# Nanobody replacements against a bacterial transglutaminase-like protein

The nanobody covers a mixed surface on its target, a bacterial transglutaminase-like domain-containing protein: an aspartate-rich helix, neighbouring strands and polar loops, with nonpolar side chains among them.

Target sequence: MLVRKRHPTAADLGLTAEEARLLRPLSTPWRIQEFLVGLSANFEDQGDTLRSVRGVLRHRRAHCIEAAFTAACALWLHGEPPLLMDLVAKGDSDHVIALFRRNGCWGAISKSNHVWLRWRDPVYRNLRELAMSYFHEYANDDRRKTLRTHSDAVDLRQFDIEDWVTNEDDCWDVGAALDDAPHHRLITPAQTRTLMPRDDMEMRADDLVQYESADRKRARRY

Starting nanobody: EVQLVESGGGLVQPGRSLTLSCAASGFKFEGYRTGWYRQAPGKQRELVALIFFKRTTYADSVKGRFTISRDNAKNSIYLQMNSLRPEDTALYYCAKGKYFSRYDEEEDFEYWGQGTQVTVSS

Structure prediction before any mutation:
């Protein structure tokens, strides 16, 4: 069996010995999730970033897309494809998750400041099911449920490692590709018009965050 | 603090050209959907042109006449308006979209400039 032919080495990914030492122990999706939850929030005080895996490991901070790159890299290092999915919201920020499969079902590694937009056990038969598992809790400050579409699984192997793993700058080419990927509607326009608003208890639950910030709008979106 | 400052508006004759500029501080244009909306008297604000990284989008009414561009070094975007018509008369607003947002409706933009007036008349 030639499993290592599917496995990039740390050197194949351009990783330094120190970066490899951080990622090699992350041999399961849950260990990757725990690592990412342990990083600081990236509130981007100097404007938003899109750091590579190297940037994340160097700064020990990540927002959802940066964390997703890091998760995808760790999955790939351990022989799983580096797949991302974009969850797209109207009047709200998108959320990007890393995908993995077990026994034909999808799960997700997801870093979020909020309780609701995090880890998903691999129990979803398709990407639509997985995306919809976030639906009722994906909302804005106006009590509106905002999730509308999900992307195809985006395979980061289509990019050079210098684009998203070792890049010393922001990975805008990869960000643009996530934006350009085919997306699929979760609910119809008619259904959108009839959604009920979140109630007071649901809105108060959104105040439970992992990372506090003086800018509550910024903290709420991460 | 995020700021957007438009300039370059004015009074021009039909068929002439005009270039609008928008300089930004507090964020880098490259990472966001940014661009131009306009509002004519008595009408709703409408999309004119957007740029995100290397991609551009135009309203049908301006395609082939207007060109949006970005200068990353000056952190500025521009709207080159050729073959101007009286119906292009409006207050033109520079706008910045929310981070990593695919939608381009008014509610999907979080910062707006004060606007620069363009008047096309004889």
């Amino acid at each position: 069996m030639l499993v290592r032919k599917r496995h990039p080495t740390a050197a194949d990914l351009g990783l330094t010995a120190e970066e490899a030492r951080l990622l090699r122990p992350l041999s399961t999706p849950w260990r990757i999730q725990e690592f990412l939850v342990g990083l600081s929030a990236n509130f981007e005080d100097q404007g938003d970033t899109l750091r590579s895996v190297r940037g994340v490991l160097r700064h020990r901070r990540a927002h959802c897309i940066e964390a997703a790159f890091t998760a995808a890299c760790a999955l790939w290092l351990h022989g799983e494809p580096p797949l991302l999915m974009d969850l797209v919201a109207k009047g709200d920020s998108d959320h990007v998750i890393a995908l993995f499969r077990r026994n034909g079902c999808w799960g997700a590694i997801s870093k979020s400041n909020h309780v609701w937009l995090r880890w998903r056990d691999p129990v979803y038969r398709n990407l639509r099911e997985l995306a919809m598992s976030y639906f009722h809790e994906y909302a804005n400050d106006d009590r509106r449920k905002t999730l509308r579409t999900h992307s195809d699984a985006v395979d980061l192997r289509q990019f050079d490692i210098e684009d998203w793993v070792t890049n010393e700058d922001d990975c805008w080419d990869v960000g643009a590709a996530l934006d350009d990927a085919p997306h699929h509607r979760l609910i119809t326009p008619a259904q959108t018009r009839t959604l009920m608003p979140r109630d007071d208890m649901e809105m108060r639950a959104d105040d439970l965050v992992q990372y506090e910030s003086a800018d509550r709008k910024r903290a709420r979106r991460y | 603090e995020v700021q957007l400052v438009e300039s370059g508006g004015g009074l021009v004759q039909p068929g002439r050209s005009l270039t609008l500029s928008c300089a930004a501080s507090g964020f880098k244009f490259e990472g966001y959907r940014t661009g131009w909306y306009r509002q004519a008297p008595g009408k709703q604000r409408e999309l004119v042109a957007l740029i995100f990284f290397k991609r551009t989008t135009y309203a049908d009414s301006v395609k082939g006449r207007f060109t949006i561009s970005r200068d990353n070094a000056k952190n500025s975007i521009y709207l080159q308006m050729n073959s101007l018509r009286p119906e292009d008369t409006a207050l033109y607003y520079c706008a910045k979209g929310k981070y990593f947002s695919r939608y381009d409706e008014e509610e999907d933009f979080e910062y707006w400039g004060q606007g620069t007036q363009v008047t096309v008349s004889s």

Numbering runs sequentially along each chain, not by antibody convention. All structures and outcomes here are computed, not measured in a laboratory. Each trial is compared with the reference, the best design so far, and replacements carry forward only where stated.

## Trial 1: Y99N+F100Y

In the binder's CDR3, Y99 contacts target D48, T49, H63, I65 and W172, while F100 nestles against target I65, D94, V96, G175 and L178. Does Y99N+F100Y favour or disfavour complex formation?

Prediction: Strongly disfavoured. No reliable binding geometry emerges. Losing one ring or adding a hydroxyl to the other could each disturb packing.

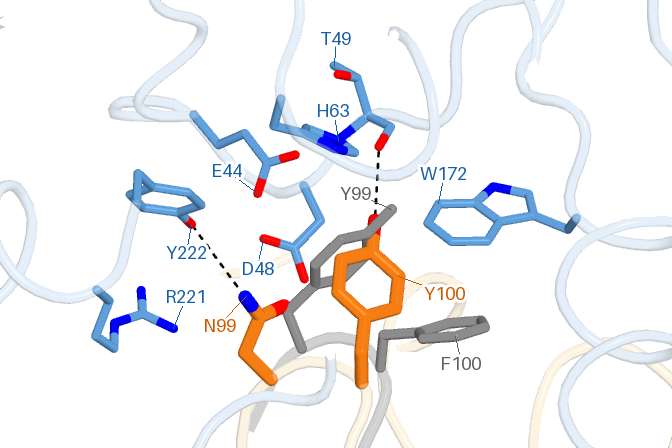
Y99N+F100Y, with old side chains gray, new ones orange, and target residues including D48, H63 and W172 blue. Here and below, any dashes link polar atoms that lie close in one sampled model; a bond that most other predictions lack is treated as absent in the text.

## Trial 2: Y99K+F100H

The same binder rings both touch target I65. What is the net effect on binding of Y99K+F100H?

Prediction: A large net loss. The binder's placement is uncertain. More polar side chains may suit this partly nonpolar patch poorly, though neither replacement is isolated.

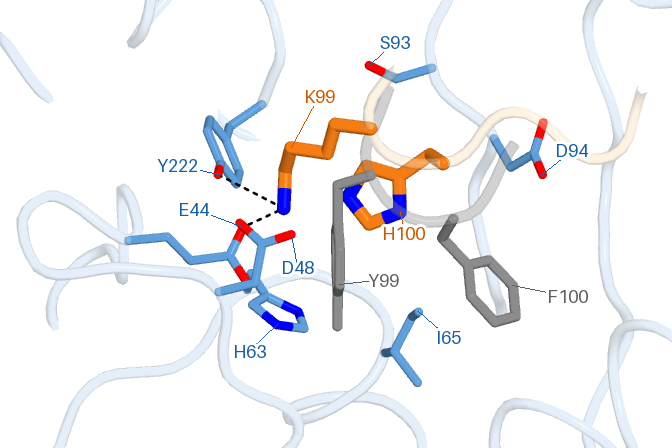
Y99K+F100H with target H63, I65 and D94.

## Trial 3: Y32H

Binder Y32, in CDR1, rests against target D48 and hydrogen-bonds to its backbone and side chain. Is binding preserved with Y32H?

Prediction: No, it is reduced. The new contacts are unresolved, but histidine may be too short to replace tyrosine's hydrogen bonds.

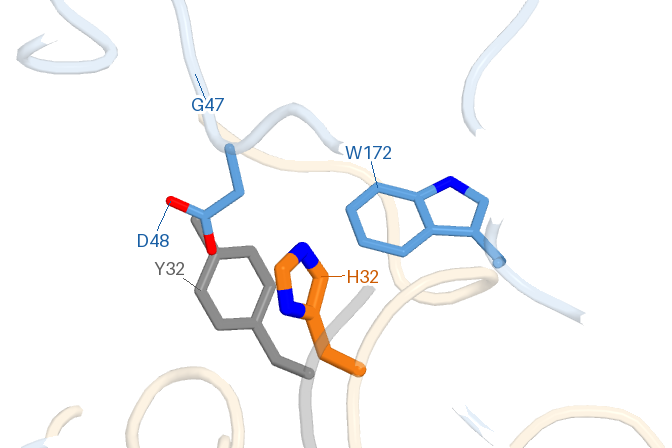
Y32H with target G47, D48 and W172.

## Trial 4: F100R

Besides its ring contacts, binder F100 shares a backbone hydrogen bond with target D94. Is complex formation favoured or disfavoured by F100R?

Prediction: Neither; it is about the same, and the reference stands. Arginine keeps the backbone bond and target I65 contact, adding salt bridges to target D86 and D179 and a hydrogen bond to the G175 backbone. Losses may offset these gains: binder R33 and F52 release target D179, and binder Y99 loses its hydrogen bond to target H63.

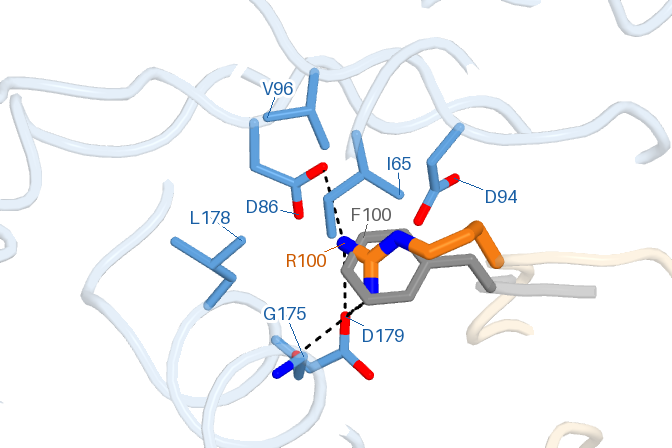
F100R with target I65, D86, D94 and D179.

## Trial 5: R33K

Binder R33, in CDR1, forms a salt bridge with target D179. What is the net effect of R33K?

Prediction: A large loss in binding. The complex cannot be modelled dependably. Lysine keeps the charge, so arginine's reach or branched tip may matter.

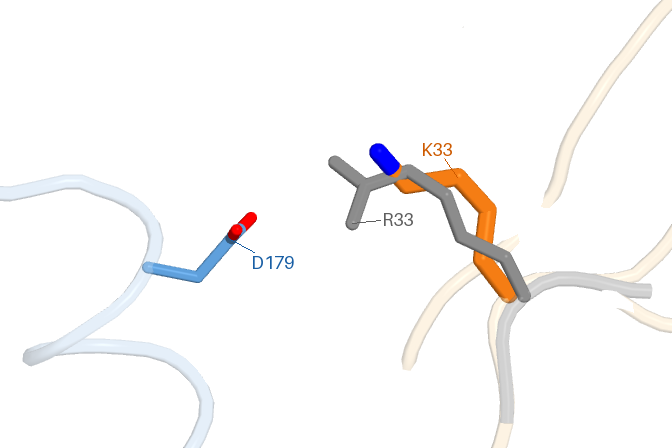
R33K with target D179.

## Trial 6: E30W+R102K

Binder E30, in CDR1, touches target W172. Binder R102, in CDR3, contacts target V88 and H183 and holds D179 through a salt bridge and a hydrogen bond to its backbone. Is binding preserved with E30W+R102K?

Prediction: No, it is greatly reduced. With no trustworthy arrangement to inspect, tryptophan's bulk and lysine's poorer hydrogen bonding both remain possible causes.

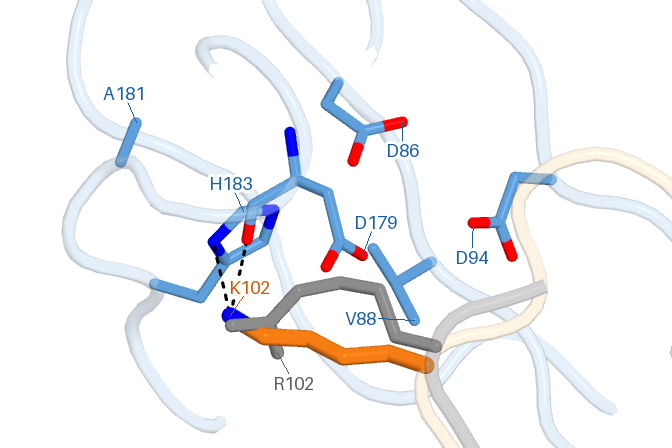
R102K with target V88, D179 and H183.

## Trial 7: K98N+Y99R

In CDR3, binder K98 hydrogen-bonds to the backbone of target G91, while binder Y99 lies against target H63 and W172. Does K98N+Y99R favour or disfavour complex formation?

Prediction: Strongly disfavoured. The interface is poorly defined. The shortened lysine, the missing ring or both could be responsible.

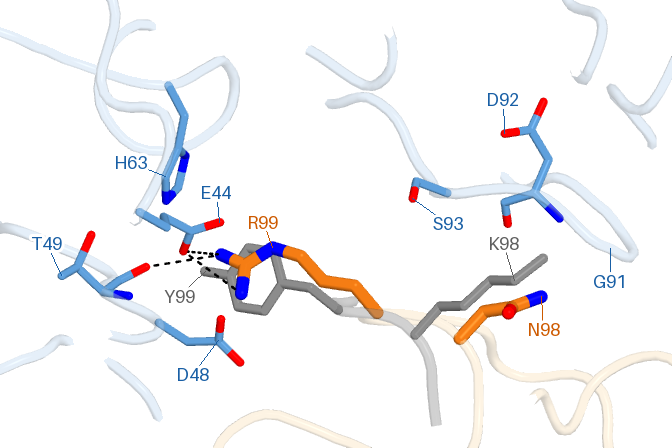
K98N+Y99R with target D48, H63 and G91.

## Trial 8: R102N

Binder R102 spans from the target's strand residue V88 to its helical D179. What net effect does R102N have?

Prediction: A large loss in binding. No dependable contacts emerge. Short, neutral asparagine cannot form the salt bridge and probably cannot span the gap.

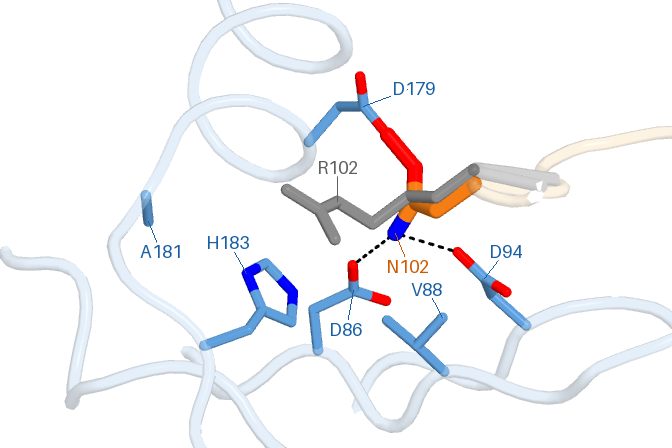
R102N with target V88, D179 and H183.

## Trial 9: Y99G

Binder Y99 sets its ring against target H63, I65 and W172. Is binding preserved with Y99G?

Prediction: No, it falls sharply. The binder has no clear placement. Removing the side chain probably leaves a cavity and loosens CDR3.

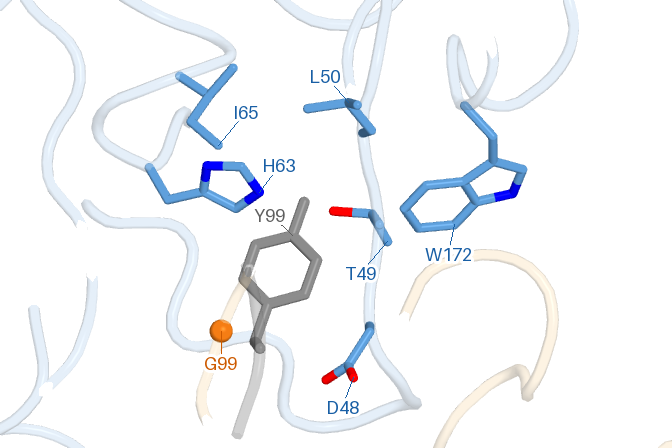
Y99G with target H63, I65 and W172.

## Trial 10: F52M

Binder F52, in CDR2, leans on A176 and D179 of the target helix. Is complex formation favoured or disfavoured by F52M?

Prediction: Strongly disfavoured. The geometry is uncertain, but flexible methionine may support the interface less well than a rigid ring.

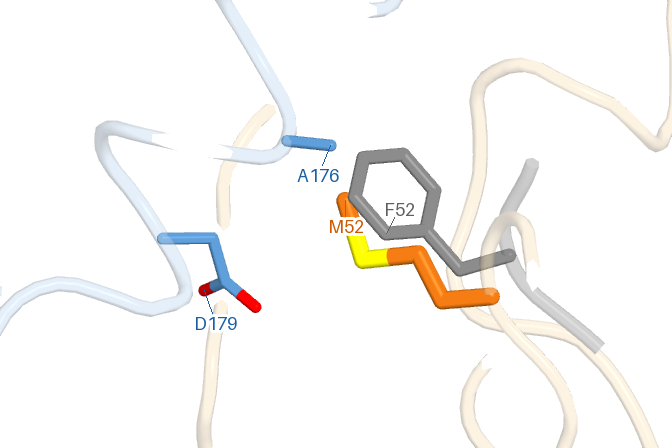
F52M with target A176 and D179.

## Trial 11: Y99F

Alongside its packing, binder Y99 hydrogen-bonds to target H63 and the T49 backbone. What is the net effect of Y99F, which removes its hydroxyl?

Prediction: A net gain in binding, and Y99F joins the reference. Both hydrogen bonds disappear, but the ring still meets target H63 and W172, and the backbone bonds to target S93. Among other shifts, binder E30 gains a hydrogen bond to target W172, while binder E107 loses its salt bridge to target R144. The ring appears to be what counts; burying the hydroxyl may cost more than its bonds repay.

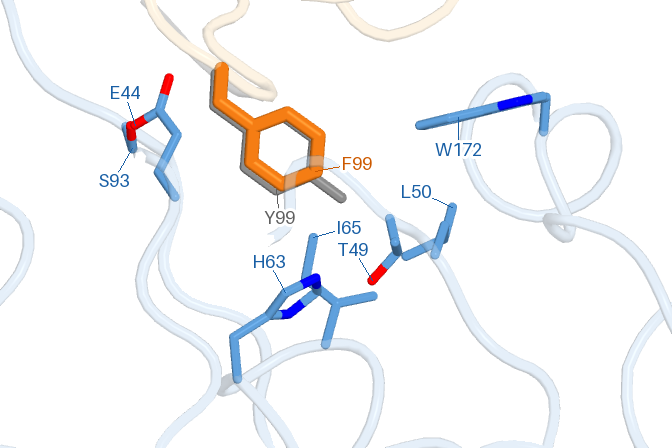
Y99F with target H63, S93 and W172.

## Trial 12: S101G

Binder S101, in CDR3, hydrogen-bonds to the backbone of target D92. Is binding preserved with S101G?

Prediction: No, it is reduced. Glycine only grazes target D94 and D179, and binder F99 and F100 lose their backbone bonds to target S93 and D94. Although some contacts appear elsewhere, serine probably helps align CDR3 along this target loop.

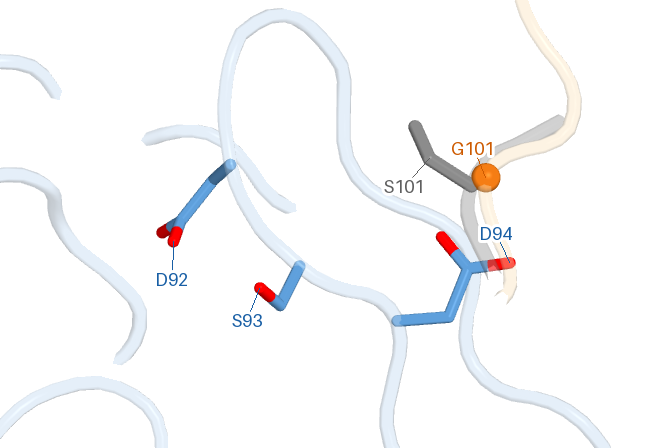
S101G with target D92, S93 and D94.

## Trial 13: F100L

Binder F100 now touches target I65, D94, G175 and L178. Does F100L favour or disfavour complex formation?

Prediction: Disfavoured. Leucine keeps target I65 and D94 but loses G175 and L178. Reach to the helix may matter, since the longer arginine contacts it and is tolerated on the earlier reference.

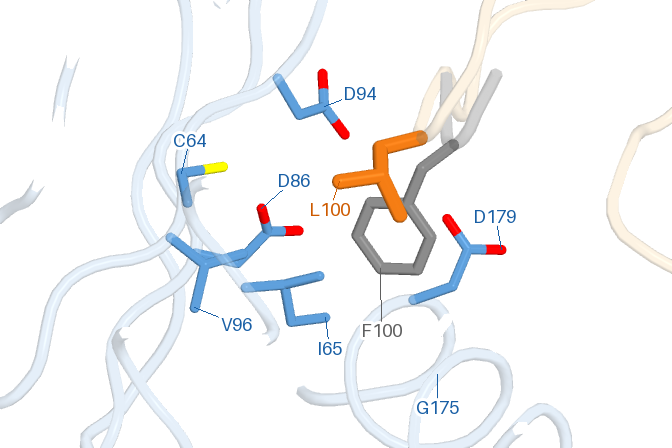
F100L with target I65, D94 and G175.

## Trial 14: F53L+K54R

In CDR2, binder F53 rests on target W172, G175 and A176, and binder K54 forms a salt bridge with target D173. What is the net effect of F53L+K54R?

Prediction: A net gain in binding, and both replacements enter the reference. Leucine contacts target W172, A176 and D179. Arginine lies against target A176 and bridges both D173 and D180. Pairing with aspartates two helical turns apart plausibly helps, but neither replacement can be credited alone.

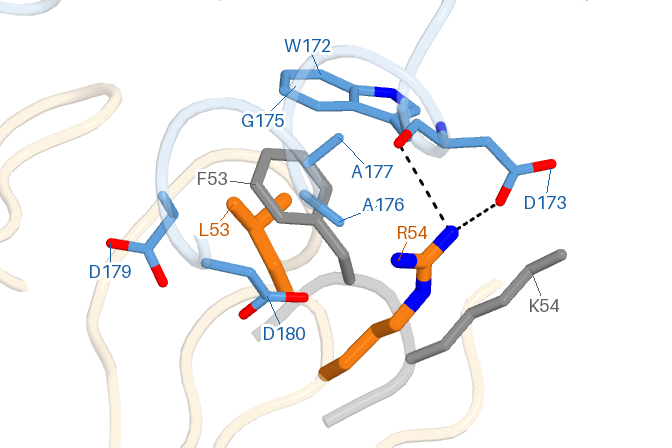
F53L+K54R with target W172, D173, A176 and D180.

## Trial 15: S101G+E110Q

Binder S101 still bonds to the backbone of target D92; binder E110, also in CDR3, makes no lasting target contact. Is binding preserved with S101G+E110Q?

Prediction: No, it is greatly reduced. Glycine merely brushes target D94 and D179, glutamine finds no stable partner, and binder F99 loses its bond to target S93. The contacts do not explain why the loss exceeds that from S101G alone; E110Q or the changed reference could contribute.

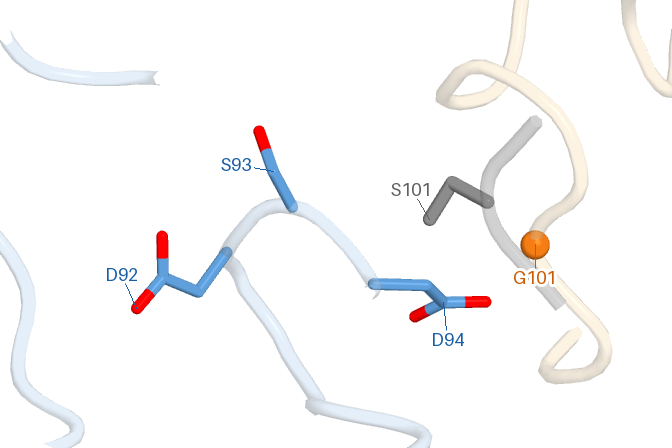
S101G with target D92, S93 and D94.

## Trial 16: F29I+K98P

Binder F29, in CDR1, has no persistent target contact. Binder K98 touches target G91 and D92, hydrogen-bonding to the G91 backbone. Is complex formation favoured or disfavoured by F29I+K98P?

Prediction: Strongly disfavoured. Isoleucine remains unengaged, and proline only skims target G91, D92 and S93. Binder Y32 loses its bond to the target D48 backbone, and binder R54 its bridge to target D173. Proline may distort CDR3, or isoleucine may reshape CDR1.

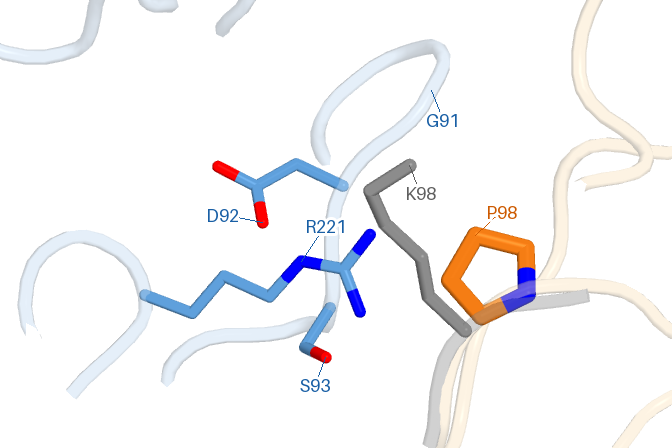
K98P with target G91, D92 and S93.

## The design with F53L+K54R+Y99F

The best design overall carries F53L+K54R+Y99F. It is predicted to bind far better than the start, with moderate confidence in the modelled interface.

Final nanobody: EVQLVESGGGLVQPGRSLTLSCAASGFKFEGYRTGWYRQAPGKQRELVALIFLRRTTYADSVKGRFTISRDNAKNSIYLQMNSLRPEDTALYYCAKGKFFSRYDEEEDFEYWGQGTQVTVSS

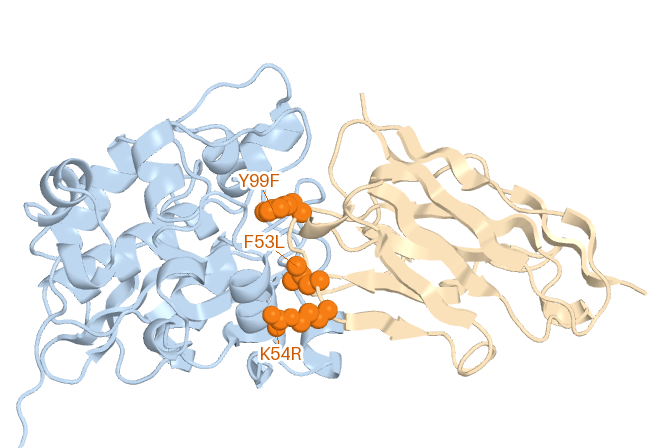
The final complex, with the target pale blue, the binder pale orange and the F53L+K54R+Y99F side chains as orange spheres.

## What this target wants from a binder

The predictions favour a CDR3 with phenylalanine at 99 against target H63 and W172, and a side chain at 100 that reaches from target I65 to the acidic helix, either phenylalanine or arginine. Binder K98 and S101 hydrogen-bond to the target loop's backbone, while acidic binder residues E105, E107 and D108, untested here, pair with target K90.

Along the acidic helix, the predictions favour binder arginines at 33 and 102, F52, and L53 together with R54. Binder Y32 supplies hydrogen bonds to target D48.

They argue against glycine at binder 99 or 101, leucine at 100, asparagine at 102 and the tested pairs that put polar residues at 99 or proline at 98. Even the mild-looking Y32H, R33K and F52M are expected to weaken binding.